The starting design was a nanobody directed against a bacterial variant SH3 domain protein. All structures and outcomes described here were computed, and none was measured in an experiment.

Target sequence: MKTWKAITSHTTAYKNPIQLSKGEIVKLGNLAPEENWKDWIWAENDNQLGGWVPVQIIENLEDGKQALILENYSAKELDITKDELVIKIKSLNGWSWVRKISNNDEGWLPDEVLEIDINI

Starting nanobody: QVQLVETGGGLVQPGGSLRLSCTASGFTEGNYWSNWVRQAPGKGLEWLSSISDISGSTLYADSVKGRFTISRDNAKNTLYLQMNSLQPDDTAVYFCAKALMSLGGPIEWYWGQGTQVTVSS

Structure prediction before any mutation:
Amino acid sequence: MKTWKAITSHTTAYKNPIQLSKGEIVKLGNLAPEENWKDWIWAENDNQLGGWVPVQIIENLEDGKQALILENYSAKELDITKDELVIKIKSLNGWSWVRKISNNDEGWLPDEVLEIDINI
Amino acid sequence: QVQLVETGGGLVQPGGSLRLSCTASGFTEGNYWSNWVRQAPGKGLEWLSSISDISGSTLYADSVKGRFTISRDNAKNTLYLQMNSLQPDDTAVYFCAKALMSLGGPIEWYWGQGTQVTVSS
Repeated sequence: MKTWKAITSHTTAYKNPIQLSKGEIVKLGNLAPEENWKDWIWAENDNQLGGWVPVQIIENLEDGKQALILENYSAKELDITKDELVIKIKSLNGWSWVRKISNNDEGWLPDEVLEIDINI
Repeated sequence: QVQLVETGGGLVQPGGSLRLSCTASGFTEGNYWSNWVRQAPGKGLEWLSSISDISGSTLYADSVKGRFTISRDNAKNTLYLQMNSLQPDDTAVYFCAKALMSLGGPIEWYWGQGTQVTVSS
């Protein structure tokens, strides 16, 4: 796999990121997606914990208020500082789920903060 | 502490041009988008344009596309808005804003104090 390097820091905004299992039913937020971020939708689990979920991993139910989760998902973002190295595991909607080489911690990072590492 | 300071506002005739500047200081490293937003008298806030502090990618509201140009000078930590073909309904207080980006979009906003632009004969 290719190695990527952080070109700036990233700090998680949500301290309790939503965790979802395939087959879960979630409540969708009462937001029309904004033009610039329409690929993510707000969802809440049964404990009223909310988080952003890719539209690709949900199936809206007929009531338009709930959705079926199609795969296991975490909204966890990764804290990272400039020059740290990661491996991209998957990419979606301008974000990548990555693993830090230094400690194997995983989470989402925006693609804009990563560049391919040409030194290795 | 973060600070955003707008300059370059003033009085301009219809059809004229103006360039606004916004100098940023005190921001920690992070994935920010820089923005121009205006508030006309008696109206709400209107988003105009955004630029990524990392990639330089730009976005424009339809109302200003083709007339306004957002840009950055990273060496000077300065954001610009070039405004051309100004009309009286462009009269507003213009704000510089930085947004910290997170999953699903911007989540924390930092604002300048604004600069007045008046388009009038």

Numbering runs sequentially along each chain, without an antibody scheme. The binder's CDR3 loop lay against a tryptophan-rich surface, where its L103 nestled among target W40, W52, A75, E77, W95 and W108 and made backbone hydrogen bonds to W52 and E77. Binder M101 and P106 rested on target W37, binder I107 met target A13 and Y14, and binder S102 hydrogen-bonded to target E77. CDR1 reached target S9, P110 and V113, while CDR2 touched target I7, T8, N36 and E112. Each design was compared with the baseline, the best design up to that point.

## Design 1: G30S

G30S in CDR1 was predicted to leave binding about the same. The glycine had only grazed target T8 and S9, and serine found no stable partner, suggesting that the position contributed little.

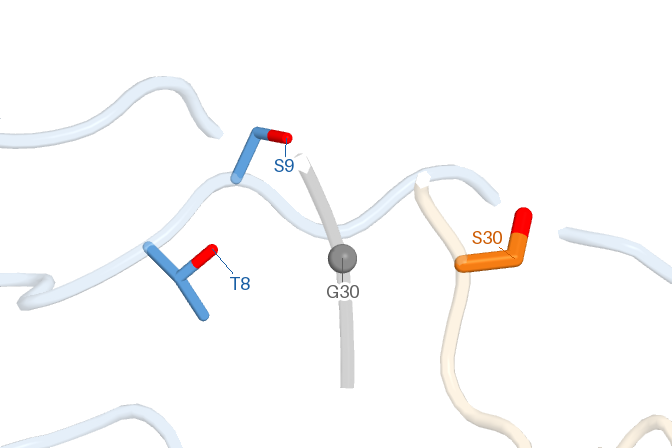
G30S beside target T8 and S9, with the old side chain gray, the new one orange and target residues blue. Throughout, dashed lines are the polar contacts of just the one model drawn; only those that persist from model to model count as bonds in the text.

## Design 2: E29V

The neighbouring change E29V was predicted to diminish binding. Glutamate had hydrogen-bonded to target S9 through its backbone, and the valine variant could not be placed reliably. Valine retains those backbone atoms, so its branched side chain may instead have disturbed the loop.

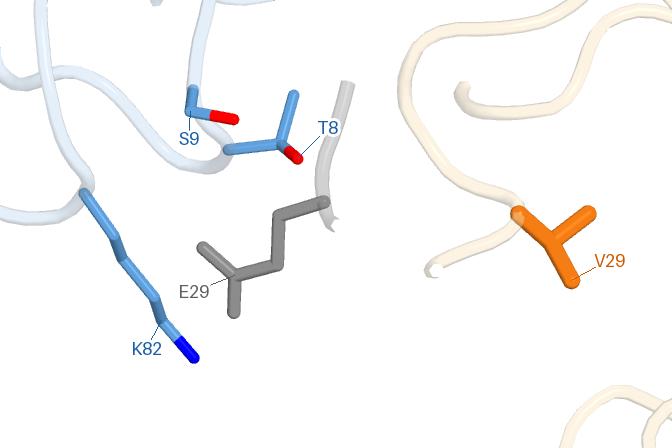
E29V laid onto the baseline pose, near target T8, S9 and K82.

## Design 3: I54F

With I54F in CDR2, predicted binding held level. Isoleucine had touched target I7, T8 and E112, and phenylalanine kept T8 and E112 in a shifted pose. New backbone hydrogen bonds from binder G105 and P106 to target W52 may have offset lost bonds to target E112 and E77.

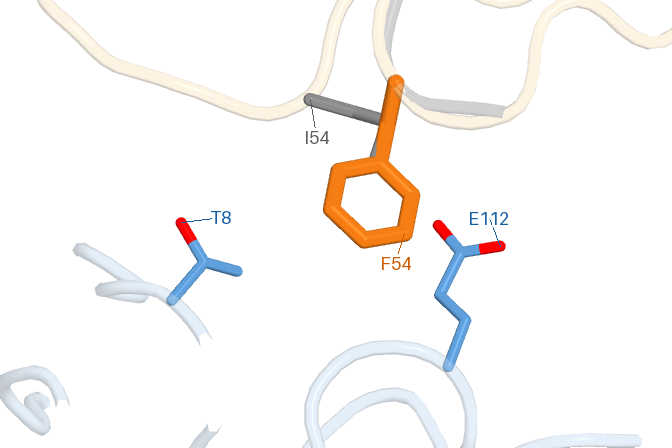
I54F with target T8 and E112, the old binder laid onto the new pose.

## Design 4: I107L

I107L in CDR3 made little difference to predicted binding. Leucine lay against target A13 and Y14 as isoleucine had, so this patch apparently accepted either branching pattern.

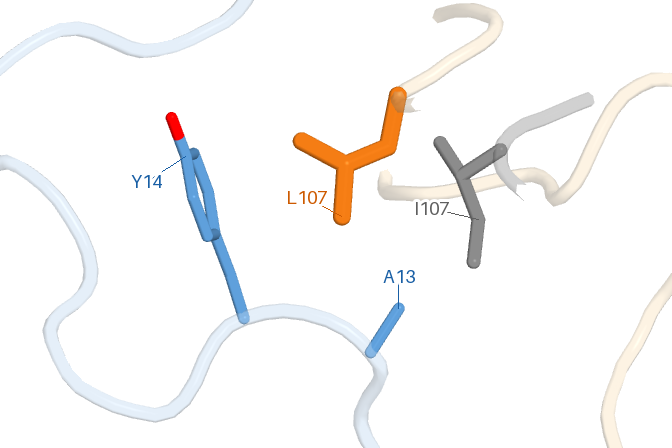
I107L beside target A13 and Y14.

## Design 5: M101F and S102G

Together, M101F and S102G in CDR3 were predicted to diminish binding. Methionine had rested on target W37 and serine had bonded to target E77, but the variant had no dependable pose. Glycine removes a hydroxyl and can loosen a loop, while phenylalanine adds rigid bulk; this design could not separate their effects.

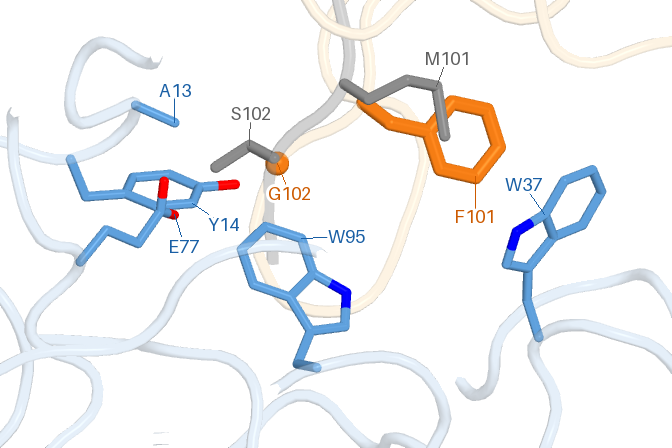
M101F and S102G with target A13, Y14, W37, E77 and W95.

## Design 6: I54H

The change I54H was predicted to diminish binding. Isoleucine's packing on target I7, T8 and E112 gave way to an uncertain placement. Because phenylalanine had been tolerated, histidine's polarity seemed a likelier cause than its size.

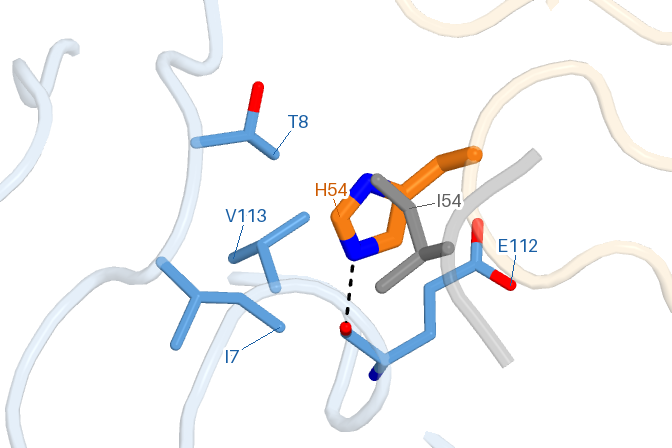
I54H with target I7, T8, E112 and V113.

## Design 7: G30E

Predicted binding was essentially unchanged by G30E. Like serine, glutamate formed no lasting contact where glycine had brushed target T8 and S9. The starting design remained the baseline.

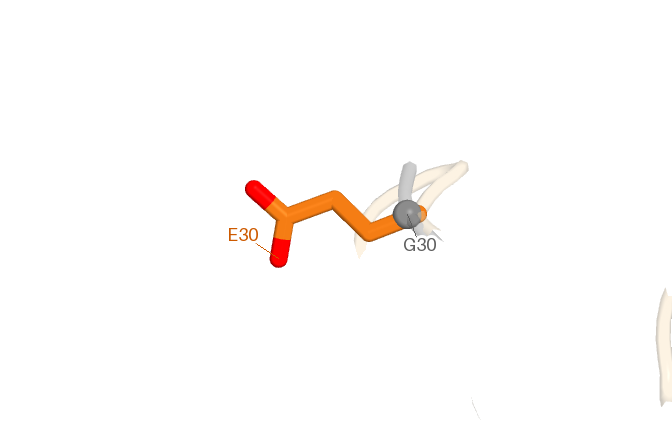
G30E, the old binder laid onto the new pose, with no target residue close enough to draw.

## Design 8: G104S

G104S in CDR3 was predicted to boost binding and entered the baseline. Glycine had only skimmed target W37, W40 and W52. In a shifted pose, serine hydrogen-bonded to the backbone of target Y14, touched target P17 and bonded through its own backbone to target E77. Its small polar side chain probably helped fasten CDR3 to these target loops.

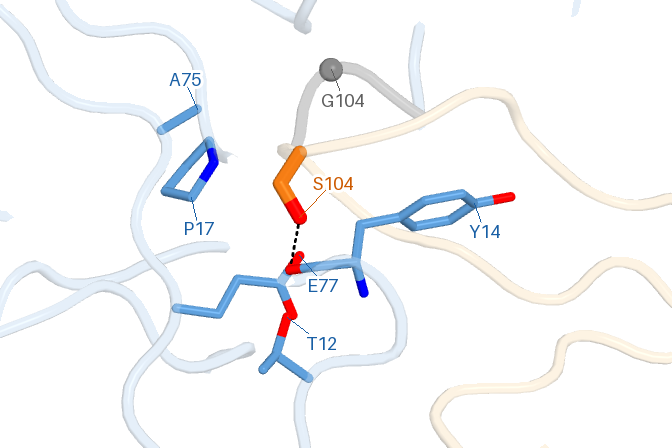
G104S with target T12, Y14, P17, A75 and E77, the old binder laid onto the new pose.

## Design 9: S104V

At the same position, S104V was predicted to diminish binding sharply. No reliable pose emerged. Valine lacks the hydroxyl that had reached the backbone of target Y14, and its branched bulk may also have crowded the loop.

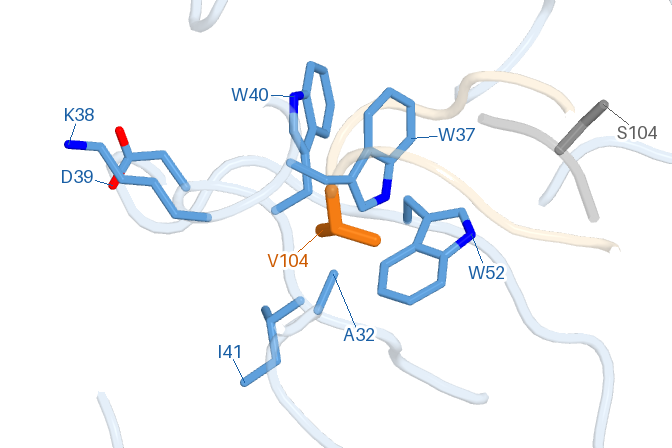
S104V laid onto the baseline pose, with target residues including W37, W40 and W52.

## Design 10: M101F

Made alone, M101F was predicted to boost binding, and it was carried forward with S104. Methionine had reached only target W37, whereas phenylalanine also met W40, W52 and W95, consistent with a ring fitting well among aromatic neighbours. This cast suspicion on S102G in design 5, although that design also lacked S104. The hydrogen bond from binder S102 to target E77 disappeared here, so that bond was apparently dispensable.

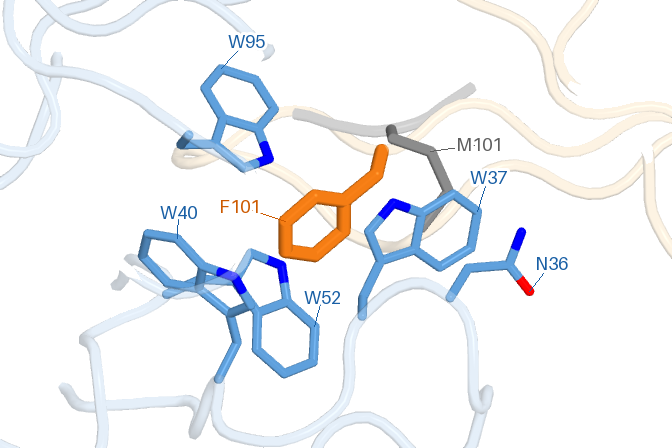
M101F with target N36, W37, W40, W52 and W95.

## Design 11: L103W

L103W in CDR3 was predicted to diminish binding greatly. Leucine had occupied a pocket lined by target W40, A75, E77, W95 and W108, with its backbone bonded to target W52 and E77. The variant could not be positioned with confidence, plausibly because tryptophan was too large to enter.

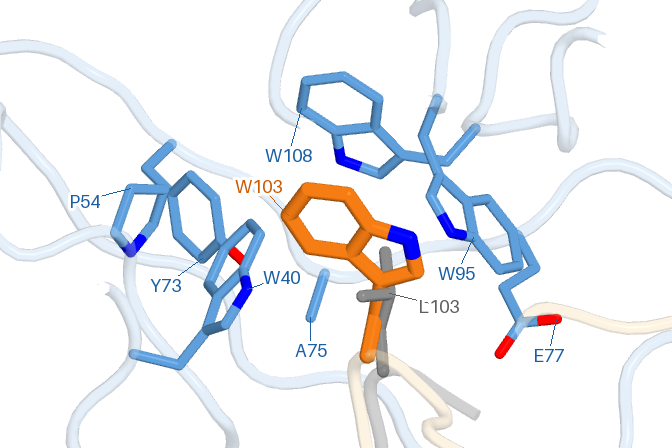
L103W with target W40, P54, Y73, A75, E77, W95 and W108.

## Design 12: I107L

Repeated on the current baseline, I107L was predicted to diminish binding. Isoleucine now lay against target E34, W37 and W52; leucine kept W37 and picked up target P33 but lost the others. A change that had been neutral beside target A13 and Y14 thus met a different surface, where branching seemed to matter.

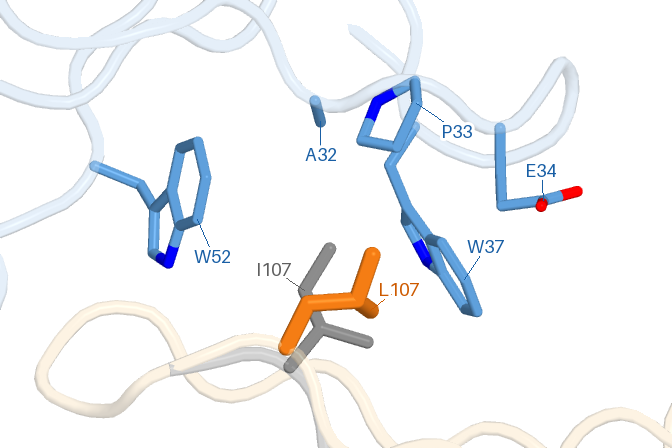
I107L with target A32, P33, E34, W37 and W52.

## Design 13: L103A

Shortening the side chain with L103A was predicted to diminish binding severely. The pose became uncertain. Alanine could offer the same backbone bonds as leucine, so the likely cost was empty space between target W40, W95 and W108.

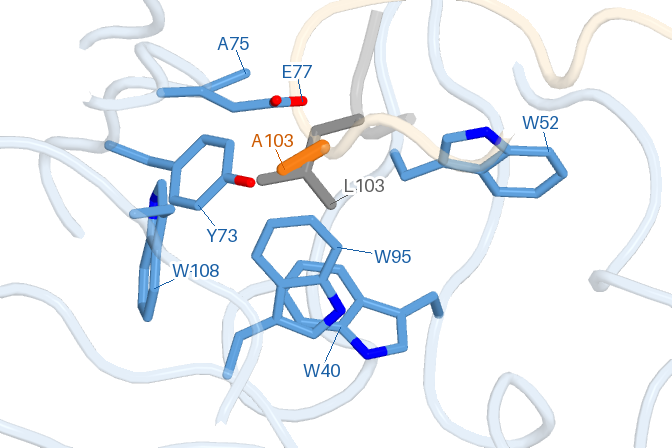
L103A with target W40, W52, Y73, A75, E77, W95 and W108.

## Design 14: L103F

L103F was also predicted to diminish binding by a wide margin. No trustworthy pose replaced leucine's fit among the target tryptophans. Although a ring had suited binder position 101, this pocket appeared to need a medium-sized aliphatic group.

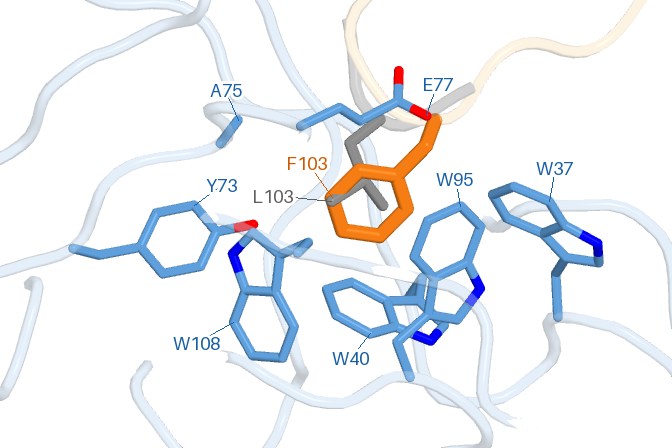
L103F with target W37, W40, Y73, A75, E77, W95 and W108.

## Design 15: I54N

In CDR2, I54N was predicted to diminish binding. Isoleucine had sat against target I7, T8 and E112, while asparagine made only glancing contact with these and target V113. Together with the histidine and phenylalanine results, this suggested a need for nonpolar bulk.

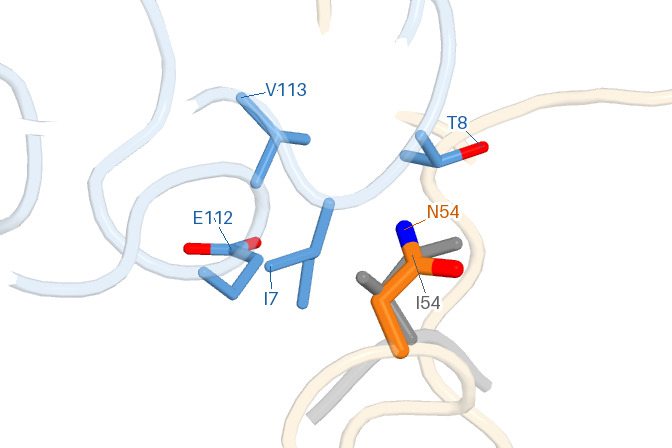
I54N with target I7, T8, E112 and V113.

## Design 16: W33V

W33V in CDR1 left predicted binding much as it was and was not kept. Valine preserved packing on target N36 and W37 but lost tryptophan's contact and hydrogen bond with target E112. Binder S52 and S55 gained bonds to that glutamate, perhaps compensating.

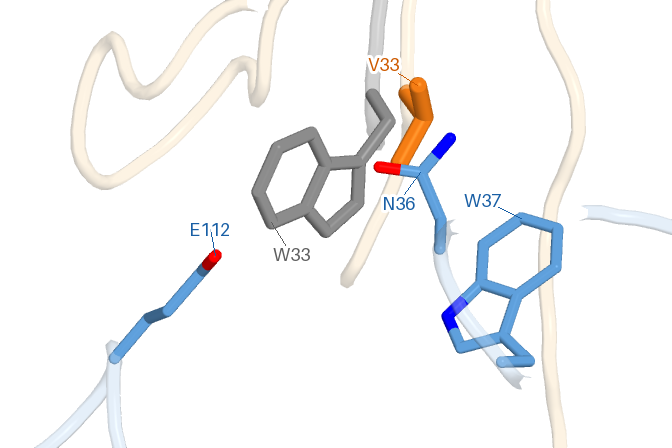
W33V with target N36, W37 and E112.

## Design 17: F101V

The CDR3 change F101V was predicted to diminish binding steeply. Valine still touched target W37 but no longer reached W40, W52 or W95, supporting the inference that the ring's breadth mattered more than hydrophobicity alone.

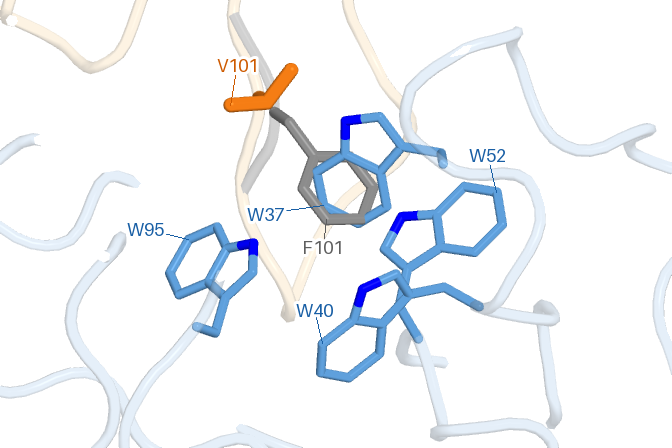
F101V with target W37, W40, W52 and W95.

## Design 18: N31Y and L103I

Combining N31Y in CDR1 with L103I in CDR3 was predicted to boost binding, and both were kept. Asparagine had touched only target P110; tyrosine added packing on target W95 and E112 and a hydrogen bond to E112. Isoleucine retained leucine's backbone bonds and most of its pocket, trading packing on target E77 for W37 and W52. Either the longer reach at position 31 or the altered branching at 103 could have helped, since neither was tested alone.

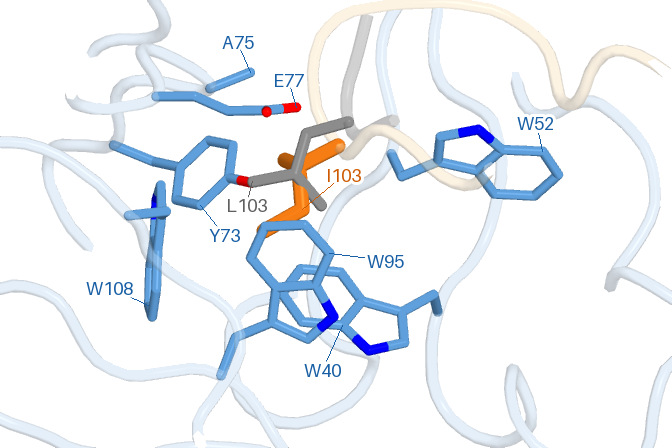
L103I with target W40, W52, Y73, A75, E77, W95 and W108.

## The best design and the target's preferences

Design 18 was the best overall. Its changes, N31Y, M101F, L103I and G104S, were together predicted to boost binding far beyond the start, and its interface was modelled with confidence.

Final nanobody: QVQLVETGGGLVQPGGSLRLSCTASGFTEGYYWSNWVRQAPGKGLEWLSSISDISGSTLYADSVKGRFTISRDNAKNTLYLQMNSLQPDDTAVYFCAKALFSISGPIEWYWGQGTQVTVSS

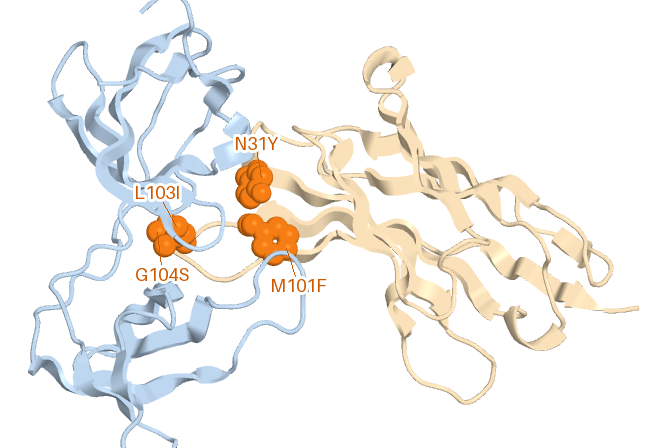
The final complex, with the target pale blue, the binder pale orange and side chains that differ from the start as orange spheres.

The predictions favored an interface carried by CDR3 on the target's tryptophan cluster. Binder position 103 called for leucine or isoleucine, with its backbone bonded to target W52 and E77; alanine and aromatic rings were strongly disfavored. Position 104 did best with a small hydrogen-bonding serine. Alongside it, position 101 favored phenylalanine, which in the final pose lay against target E34, N36 and W37. Valine was a residue to avoid at both positions, and isoleucine was preferred to leucine at 107 once it faced target W37 and W52.

Around target E112, the predictions favored a hydrophobic residue at binder position 54 over histidine or asparagine, and the best design offered hydrogen bonds from its Y31, S52 and S55. Binder positions 30 and 33 tolerated the changes tried, whereas position 29 was better left as glutamate than changed to valine.